A binder for this site has to satisfy two kinds of surface at once. The target offers a greasy helical patch of leucine, valine and alanine, but glutamines run along its edge and a polar, charged tail closes one end. Oily side chains suit the first and may waste the second, while polar side chains do the reverse. The puzzle is to decide, position by position, which kind of chemistry the binder should present.

The target is the TfoX C-terminal domain-containing protein from Gimesia: MAADALQDSIPIEKLRNLGPKSAHWLQQVGIRTCGDLKQTGAVAAYLLVKQQQTRCSLNLLYALQGALTGVHWNQLTEKTRQQLRAEARSE
The starting binder, a 94-residue minibinder, is: MVHIEFLMMSDKEAAFFRDMILDTMERFGMDDVKIFVLGKRKGDYREYLVVVRKKGSQTVLHSFTVRGRKKDIKKIRRRLKRKLERFLRRYRRQ

Predicted structure:
Amino acid sequence: MAADALQDSIPIEKLRNLGPKSAHWLQQVGIRTCGDLKQTGAVAAYLLVKQQQTRCSLNLLYALQGALTGVHWNQLTEKTRQQLRAEARSE
Amino acid sequence: MVHIEFLMMSDKEAAFFRDMILDTMERFGMDDVKIFVLGKRKGDYREYLVVVRKKGSQTVLHSFTVRGRKKDIKKIRRRLKRKLERFLRRYRRQ
């Protein structure tokens, strides 16, 4: 079994890096469990939330990536952050 | 196979966009992607976010929005098609 934060059935509000506000936003776009987040991906999830919540910041993007990879969001490298920002650009 | 998930829109809105997107993807030979189409309404305003993701890797290949008034929904669909085609021309060149 992977680390307890990565089980598919874990509700999104129980994941590290995510507070109640972020969890609520994710639930509004149909992301309710860790499994939903894994299937959606950090960048796509961020884009979906940002479209509905215009005050959503890049910190959510980093938090989602960290949650999926089992690290605290402040431990993401700048190279990783740069790659995430590039993928998150919308036209 | 191309899978489209429509979010925050009526079944009628989803149907209005579905065949155009699928036809466009087929014409360009595009396969193995998941597409999210997410709607936003505020009064007469309509906005649609399109996210094209590679299947199985979570990589976002492209995303864009189209906007307009409800009465101009056919123009919005036409713009969506054009933005999708522009991406597909670039992507298939690679």
């Amino acid at each position: 079994m992977a680390a307890d934060a990565l089980q598919d059935s874990i509700p999104i509000e129980k994941l590290r890096n995510l507070g109640p506000k972020s969890a609520h936003w994710l639930q509004q776009v149909g992301i309710r469990t860790c499994g939903d987040l894994k299937q959606t991906g950090a960048v796509a999830a961020y884009l979906l939330v940002k479209q509905q919540q215009t005050r959503c910041s890049l910190n959510l993007l980093y938090a989602l990536q960290g949650a999926l990879t089992g690290v605290h969001w402040n431990q993401l490298t700048e190279k990783t952050r740069q790659q995430l920002r590039a993928e998150a650009r919308s036209e | 196979m191309v899978h489209i998930e429509f979010l925050m829109m009526s079944d009628k809105e989803a149907a209005f966009f579905r065949d155009m997107i699928l036809d466009t993807m087929e014409r360009f030979g595009m396969d193995d992607v998941k597409i999210f189409v997410l709607g936003k309404r505020k009064g007469d305003y309509r906005e649609y976010l399109v996210v094209v993701r590679k299947k199985g890797s979570q990589t976002v290949l492209h995303s864009f929005t189209v906007r307009g008034r409800k009465k101009d929904i056919k123009k919005i669909r036409r713009r969506l098609k054009r933005k999708l085609e522009r991406f597909l021309r670039r992507y298939r060149r690679q």

All structures here are modelled, and every ranking comes from computed interface predictions, not from binding measured in a laboratory.

In the starting model, the binder's L7, F36, L38 and L49 pack on the target's L48, and L49 and V51 reach the target's L47. Binder strand 2 runs beside the target's Q51 and Q52. Binder strand 4 pairs with the target's tail at R89, S90 and E91, and the binder's R53 and Q58 hold the backbone of the target's K38, Q39 and T40. Each mutant below changes the parent, meaning the best design so far, and replaces it only if it ranks better.

Binder residue 39 sits in strand 2, next to the target's glutamines. What happens with the mutation G39A?

Prediction: the mutant ranks better than the parent and becomes the new parent. In both models, the backbone of residue 39 hydrogen-bonds to the target's Q52, so the listed contact does not explain the gain. One possible reason is that alanine is less flexible than glycine and may steady the strand.

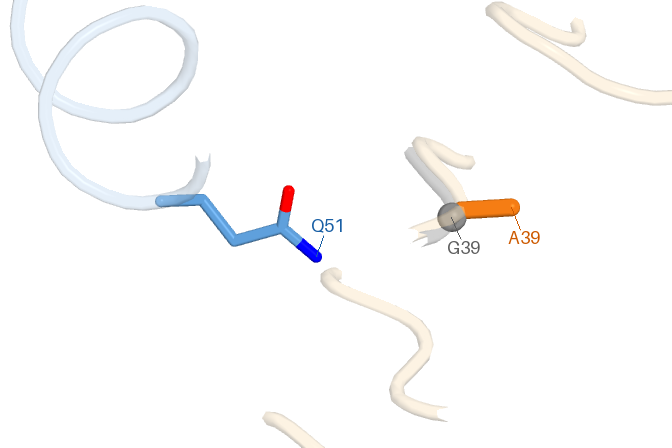
Close-up of G39A, with the old side chain in gray, the new one in orange and the target's Q51 in blue. Dashes in these pictures mark polar contacts in a single prediction; the discussion ignores those that don't recur across predictions.

Binder residue 77 lies in helix 2. How does the mutation R77K fare?

Prediction: it is predicted to be neutral, and the parent stays. Neither arginine nor lysine makes a steady contact with the target. Both carry a positive charge, so little changes in chemistry either.

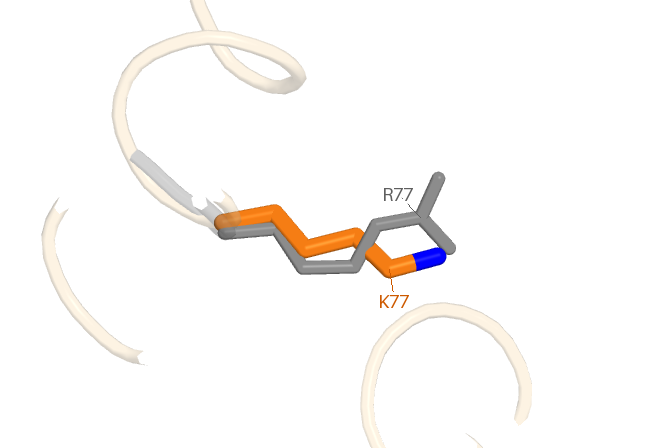
Close-up of R77K, with no target residue near enough to be drawn.

Binder H62, in strand 4, packs on the target's E91. What does the mutation H62W do there?

Prediction: the mutant ranks worse, so the parent is kept. W62 loses the packing on E91 and finds no steady contact of its own. Elsewhere the binder's R53 now packs on the target's T40 and its F87 on E91, but these gains do not rescue the ranking. Tryptophan's large, mostly nonpolar ring is probably a poor match for a charged glutamate.

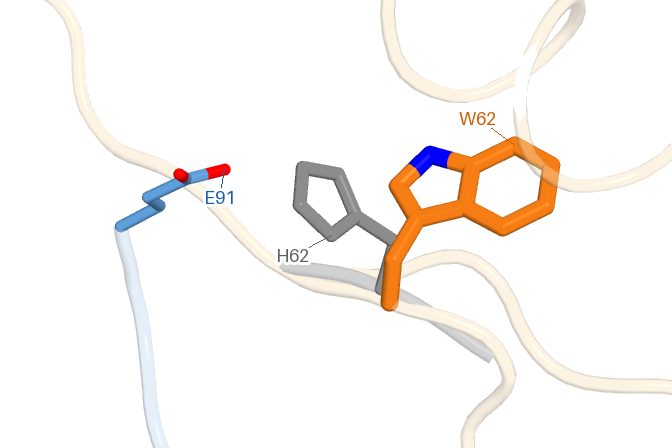
Close-up of H62W beside the target's E91.

Binder L38, in strand 2, packs on the target's L48, Q51 and Q52, while its backbone hydrogen-bonds to Q51. What follows from the mutation L38S?

Prediction: this mutation is expected to help, and the mutant becomes the parent. S38 gives up all of that packing but keeps the backbone hydrogen bond, and its side chain adds a hydrogen bond to Q51. The backbone of the binder's E47 also gains one to Q51. A small polar side chain likely suits this glutamine edge better than an oily one.

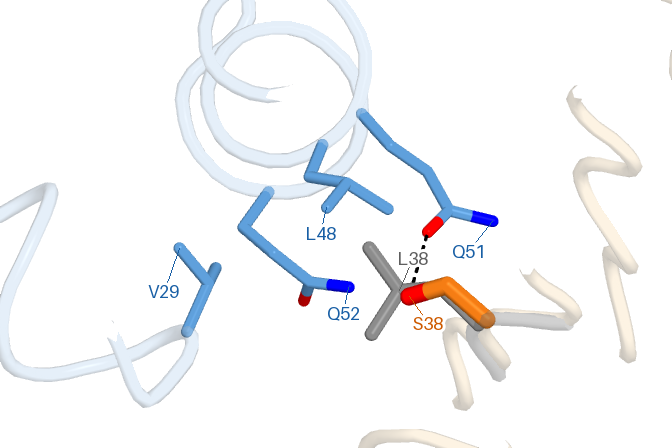
Close-up of L38S with the target's V29, L48, Q51 and Q52.

Binder L7, in strand 1, packs on the target's L48. Does the mutation L7I change the ranking?

Prediction: hardly at all; the mutant ranks level with the parent, which stays. I7 still packs on L48 and also touches the target's V29. The two side chains are equally oily and similar in size, which may be why the swap matters so little.

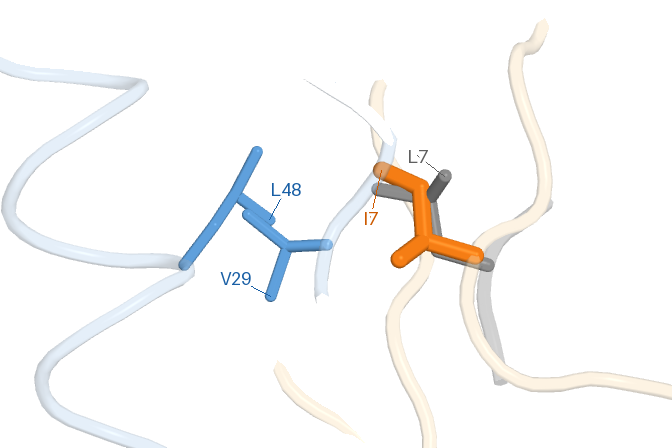
Close-up of L7I with the target's V29 and L48.

Binder H3 is also in strand 1. What does the mutation H3E bring?

Prediction: it is predicted to be neutral, and the parent carries on. Neither side chain has a steady contact with the target. The new negative charge apparently sits too far from the interface to count.

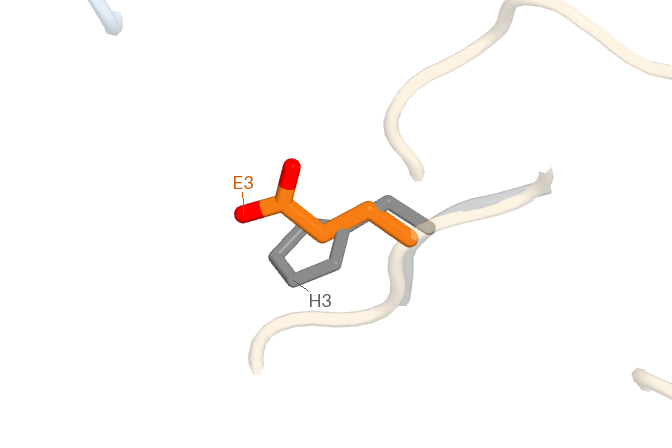
Close-up of H3E, with no target residue near enough to be drawn.

Binder I35 sits in strand 2, between residues that do and do not face the target. How does the mutation I35V rank?

Prediction: about the same as the parent, which is retained. Residue 35 touches nothing steadily on the target before or after. Valine is only slightly smaller than isoleucine and just as nonpolar, so a small effect is unsurprising.

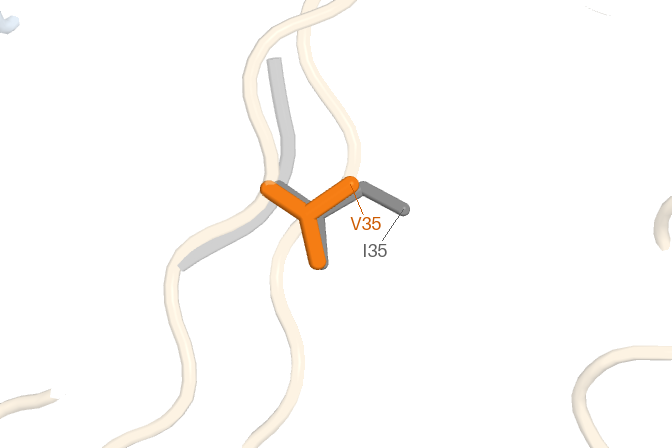
Close-up of I35V, with no target residue near enough to be drawn.

Binder Q58 is in a loop, where its side chain hydrogen-bonds to the backbone of the target's K38 and packs on G41. What becomes of the mutation Q58T?

Prediction: no real change in rank, so the parent remains. T58 keeps the packing on G41 but loses the hydrogen bond, perhaps because threonine is shorter. The binder's V60 meanwhile starts to pack on the target's E87, which may offset part of the loss.

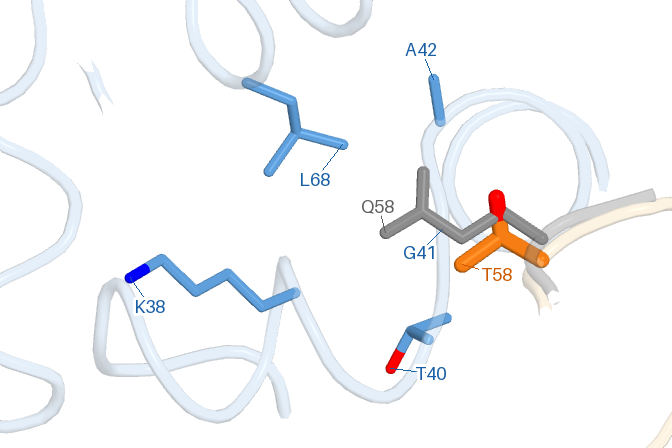
Close-up of Q58T with the target's K38, T40, G41, A42 and L68.

Back at binder residue 7, where leucine packs on the target's L48: what does the mutation L7S do?

Prediction: it is predicted to be neutral, and the parent is unchanged. S7 only grazes L48, so most of the packing disappears. Since both isoleucine and serine leave the ranking level, this position seems to contribute little in the model.

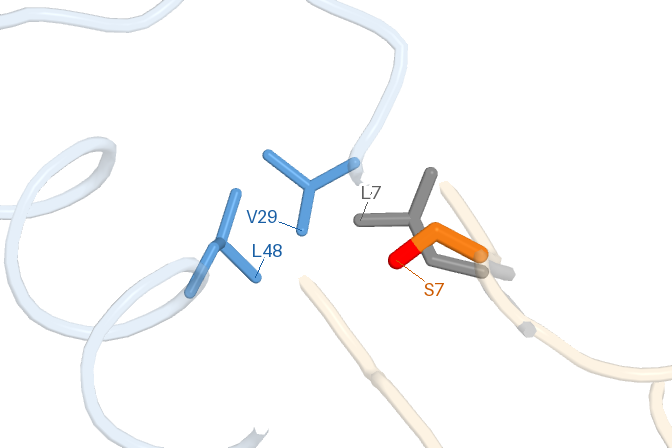
Close-up of L7S with the target's V29 and L48.

Binder R53, in strand 3, uses its side chain to hydrogen-bond to the backbone of the target's Q39 and T40. How does the mutation R53K compare?

Prediction: it ranks on a par with the parent, which stays in place. K53 keeps the hydrogen bond to Q39 and packs on T40 instead of bonding to it. Around it, the binder's M8 gains V29 and V60 gains E87, while Q58 loses its packing on G41 and S63 its hydrogen bond to S90. The shared positive charge and length may let lysine stand in for arginine.

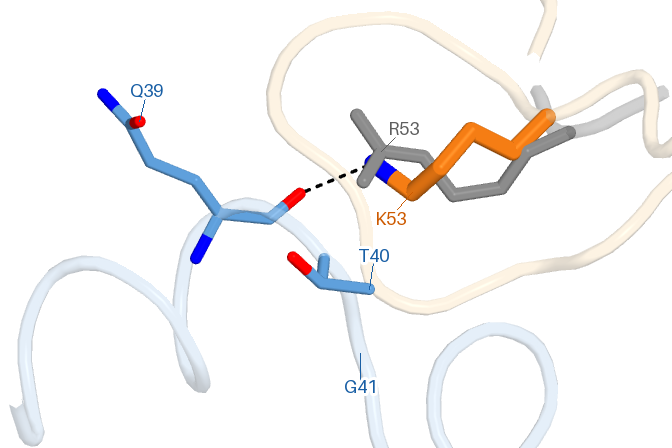
Close-up of R53K with the target's Q39, T40 and G41.

Binder K40, in strand 2, has a side chain that hydrogen-bonds to the backbone of the target's Q51 and packs on that residue. Where does the mutation K40L land?

Prediction: level with the parent, which is kept. L40 still packs on Q51 but, having no polar group, cannot make the hydrogen bond. The salt bridge between the binder's R90 and the target's E91 also drops out. The contacts alone do not show why these losses cost nothing.

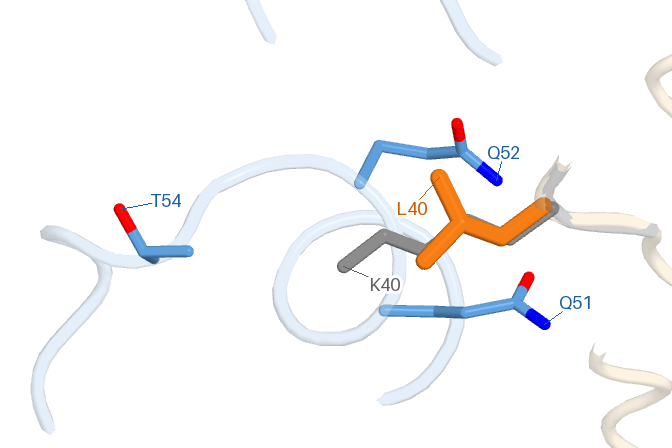
Close-up of K40L with the target's Q51, Q52 and T54.

Binder K34, in strand 2, comes only marginally close to the target's Q39. What is the effect of the mutation K34S?

Prediction: the mutation is expected neither to help nor to hurt, and the parent holds. S34 has no steady contact, so little is lost at the site itself. The binder's F36 stops packing on the target's L48, yet the ranking does not register it.

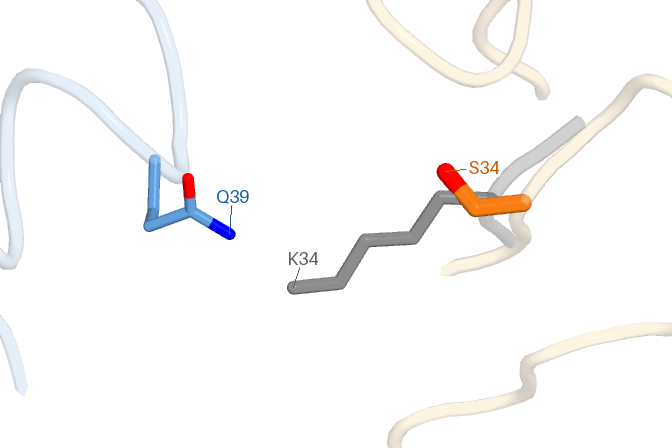
Close-up of K34S with the target's Q39.

Binder R86 is in helix 2. What does the mutation R86N change?

Prediction: nothing that moves the ranking, so the parent stays. Neither residue makes a steady contact with the target. Removing this positive charge seems to matter little at this position.

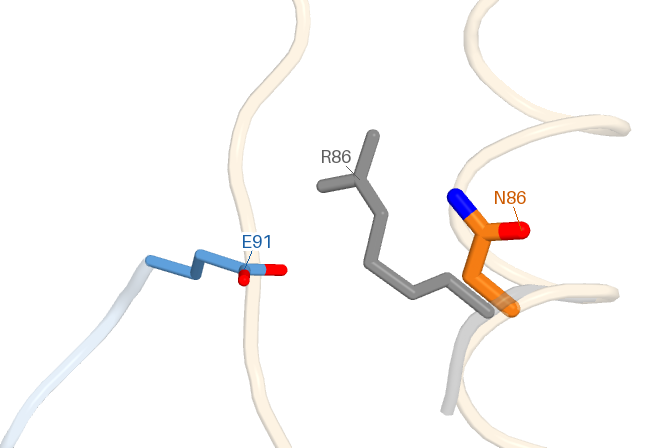
Close-up of R86N with the target's E91.

Binder S63, in strand 4, sits against the target's tail. Its side chain hydrogen-bonds to S90 and to the backbone of R89, and its backbone pairs with that of E91. How does the mutation S63L fare?

Prediction: the mutant ranks worse, and the parent is retained. L63 loses all of those hydrogen bonds and packs on the target's L47, A88 and S90 instead. The binder's V51 and V60 also let go of A44. A bulky, oily side chain probably cannot replace the polar contacts serine makes here.

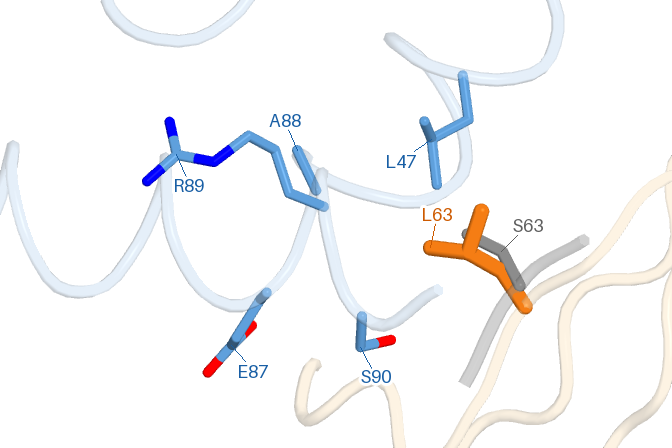
Close-up of S63L with the target's L47, E87, A88, R89 and S90.

Binder L49, in strand 3, packs on the target's L47, L48 and Q51. What does the mutation L49Y do?

Prediction: it is predicted to weaken binding by a large margin, so the parent stands. Y49 still packs on the same three residues, but the whole pose shifts. The binder's M8 leaves Q52 for Q28, V29 and G30, F36 loses L48, and S38 loses its backbone hydrogen bond to Q51. The larger ring may be too bulky for the space leucine fills.

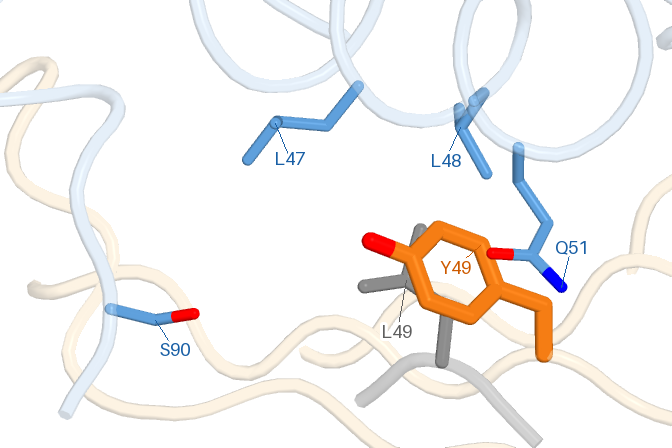
Close-up of L49Y with the target's L47, L48, Q51 and S90.

Binder residue 62 comes up again, with histidine packing on the target's E91. What does the mutation H62Y do?

Prediction: it ranks about even with the parent, which remains. Y62 keeps the packing and adds a hydrogen bond to E91, though the extra bond brings no visible gain. Unlike tryptophan, tyrosine carries a hydroxyl, which may help it stay beside the glutamate.

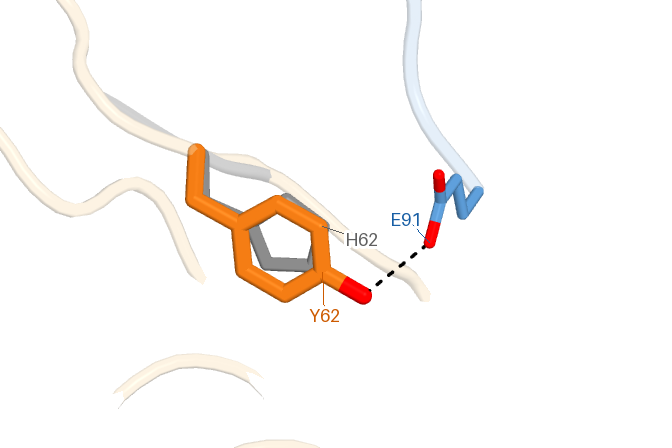
Close-up of H62Y with the target's E91.

Binder F36, in strand 2, packs on the target's T40 and L48. How does the mutation F36Y rank?

Prediction: it is predicted to be neutral, and the parent is not replaced. Y36 keeps L48 but loses T40, while the binder's V60 picks up E87. The two rings differ by a single hydroxyl, so a small effect is plausible.

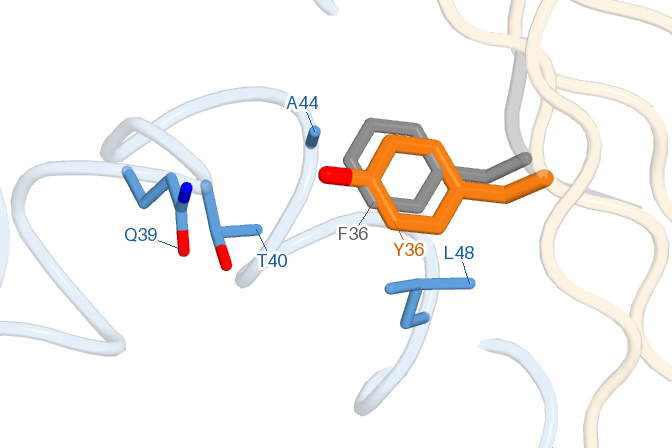
Close-up of F36Y with the target's Q39, T40, A44 and L48.

The best design overall is therefore the double mutant G39A/L38S, which ranks far better than the starting design and has a confidently predicted interface. Whether it binds in reality is unknown.

Its sequence is: MVHIEFLMMSDKEAAFFRDMILDTMERFGMDDVKIFVSAKRKGDYREYLVVVRKKGSQTVLHSFTVRGRKKDIKKIRRRLKRKLERFLRRYRRQ

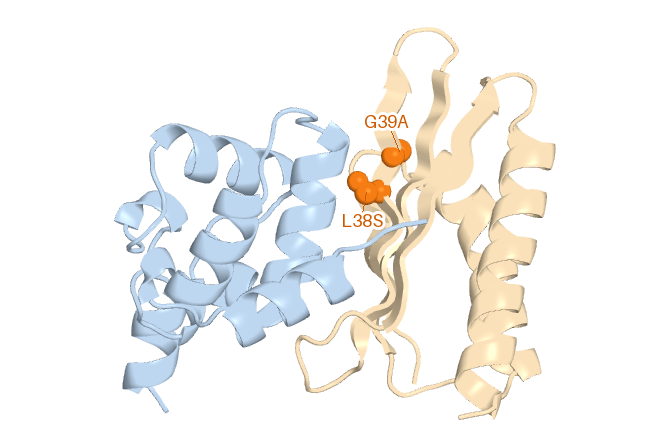
The whole final complex, with the target in pale blue, the binder in pale orange and the side chains that differ from the start as orange spheres.

What does this target want from a binder? The predictions favor an oily side chain of leucine's size at binder position 49, over the target's L47 and L48; tyrosine there is the most damaging mutation tried. Along the target's Q51 and Q52 they favor a strand that offers its backbone, with a small polar serine at 38 in place of leucine and alanine in place of glycine at 39, although the reason for the alanine gain remains unclear.

At the target's tail, they favor keeping serine at 63, where its hydrogen bonds to R89 and S90 accompany backbone pairing with E91, and avoiding a bulky oily replacement. Position 62 accepts histidine or tyrosine beside E91, but not tryptophan.

Other contacts look more forgiving. Positions 7, 36, 40, 53 and 58 each tolerate the mutations tried, even where a hydrogen bond or some packing is lost, so they are reasonable places to adjust other properties. The binder's V51, V60, F64, T65 and R90 also touch the target, but none is mutated here, so their importance remains untested. The broad lesson is to match each side chain to its immediate neighbor: oily over the leucines, small and polar beside the glutamines and the tail.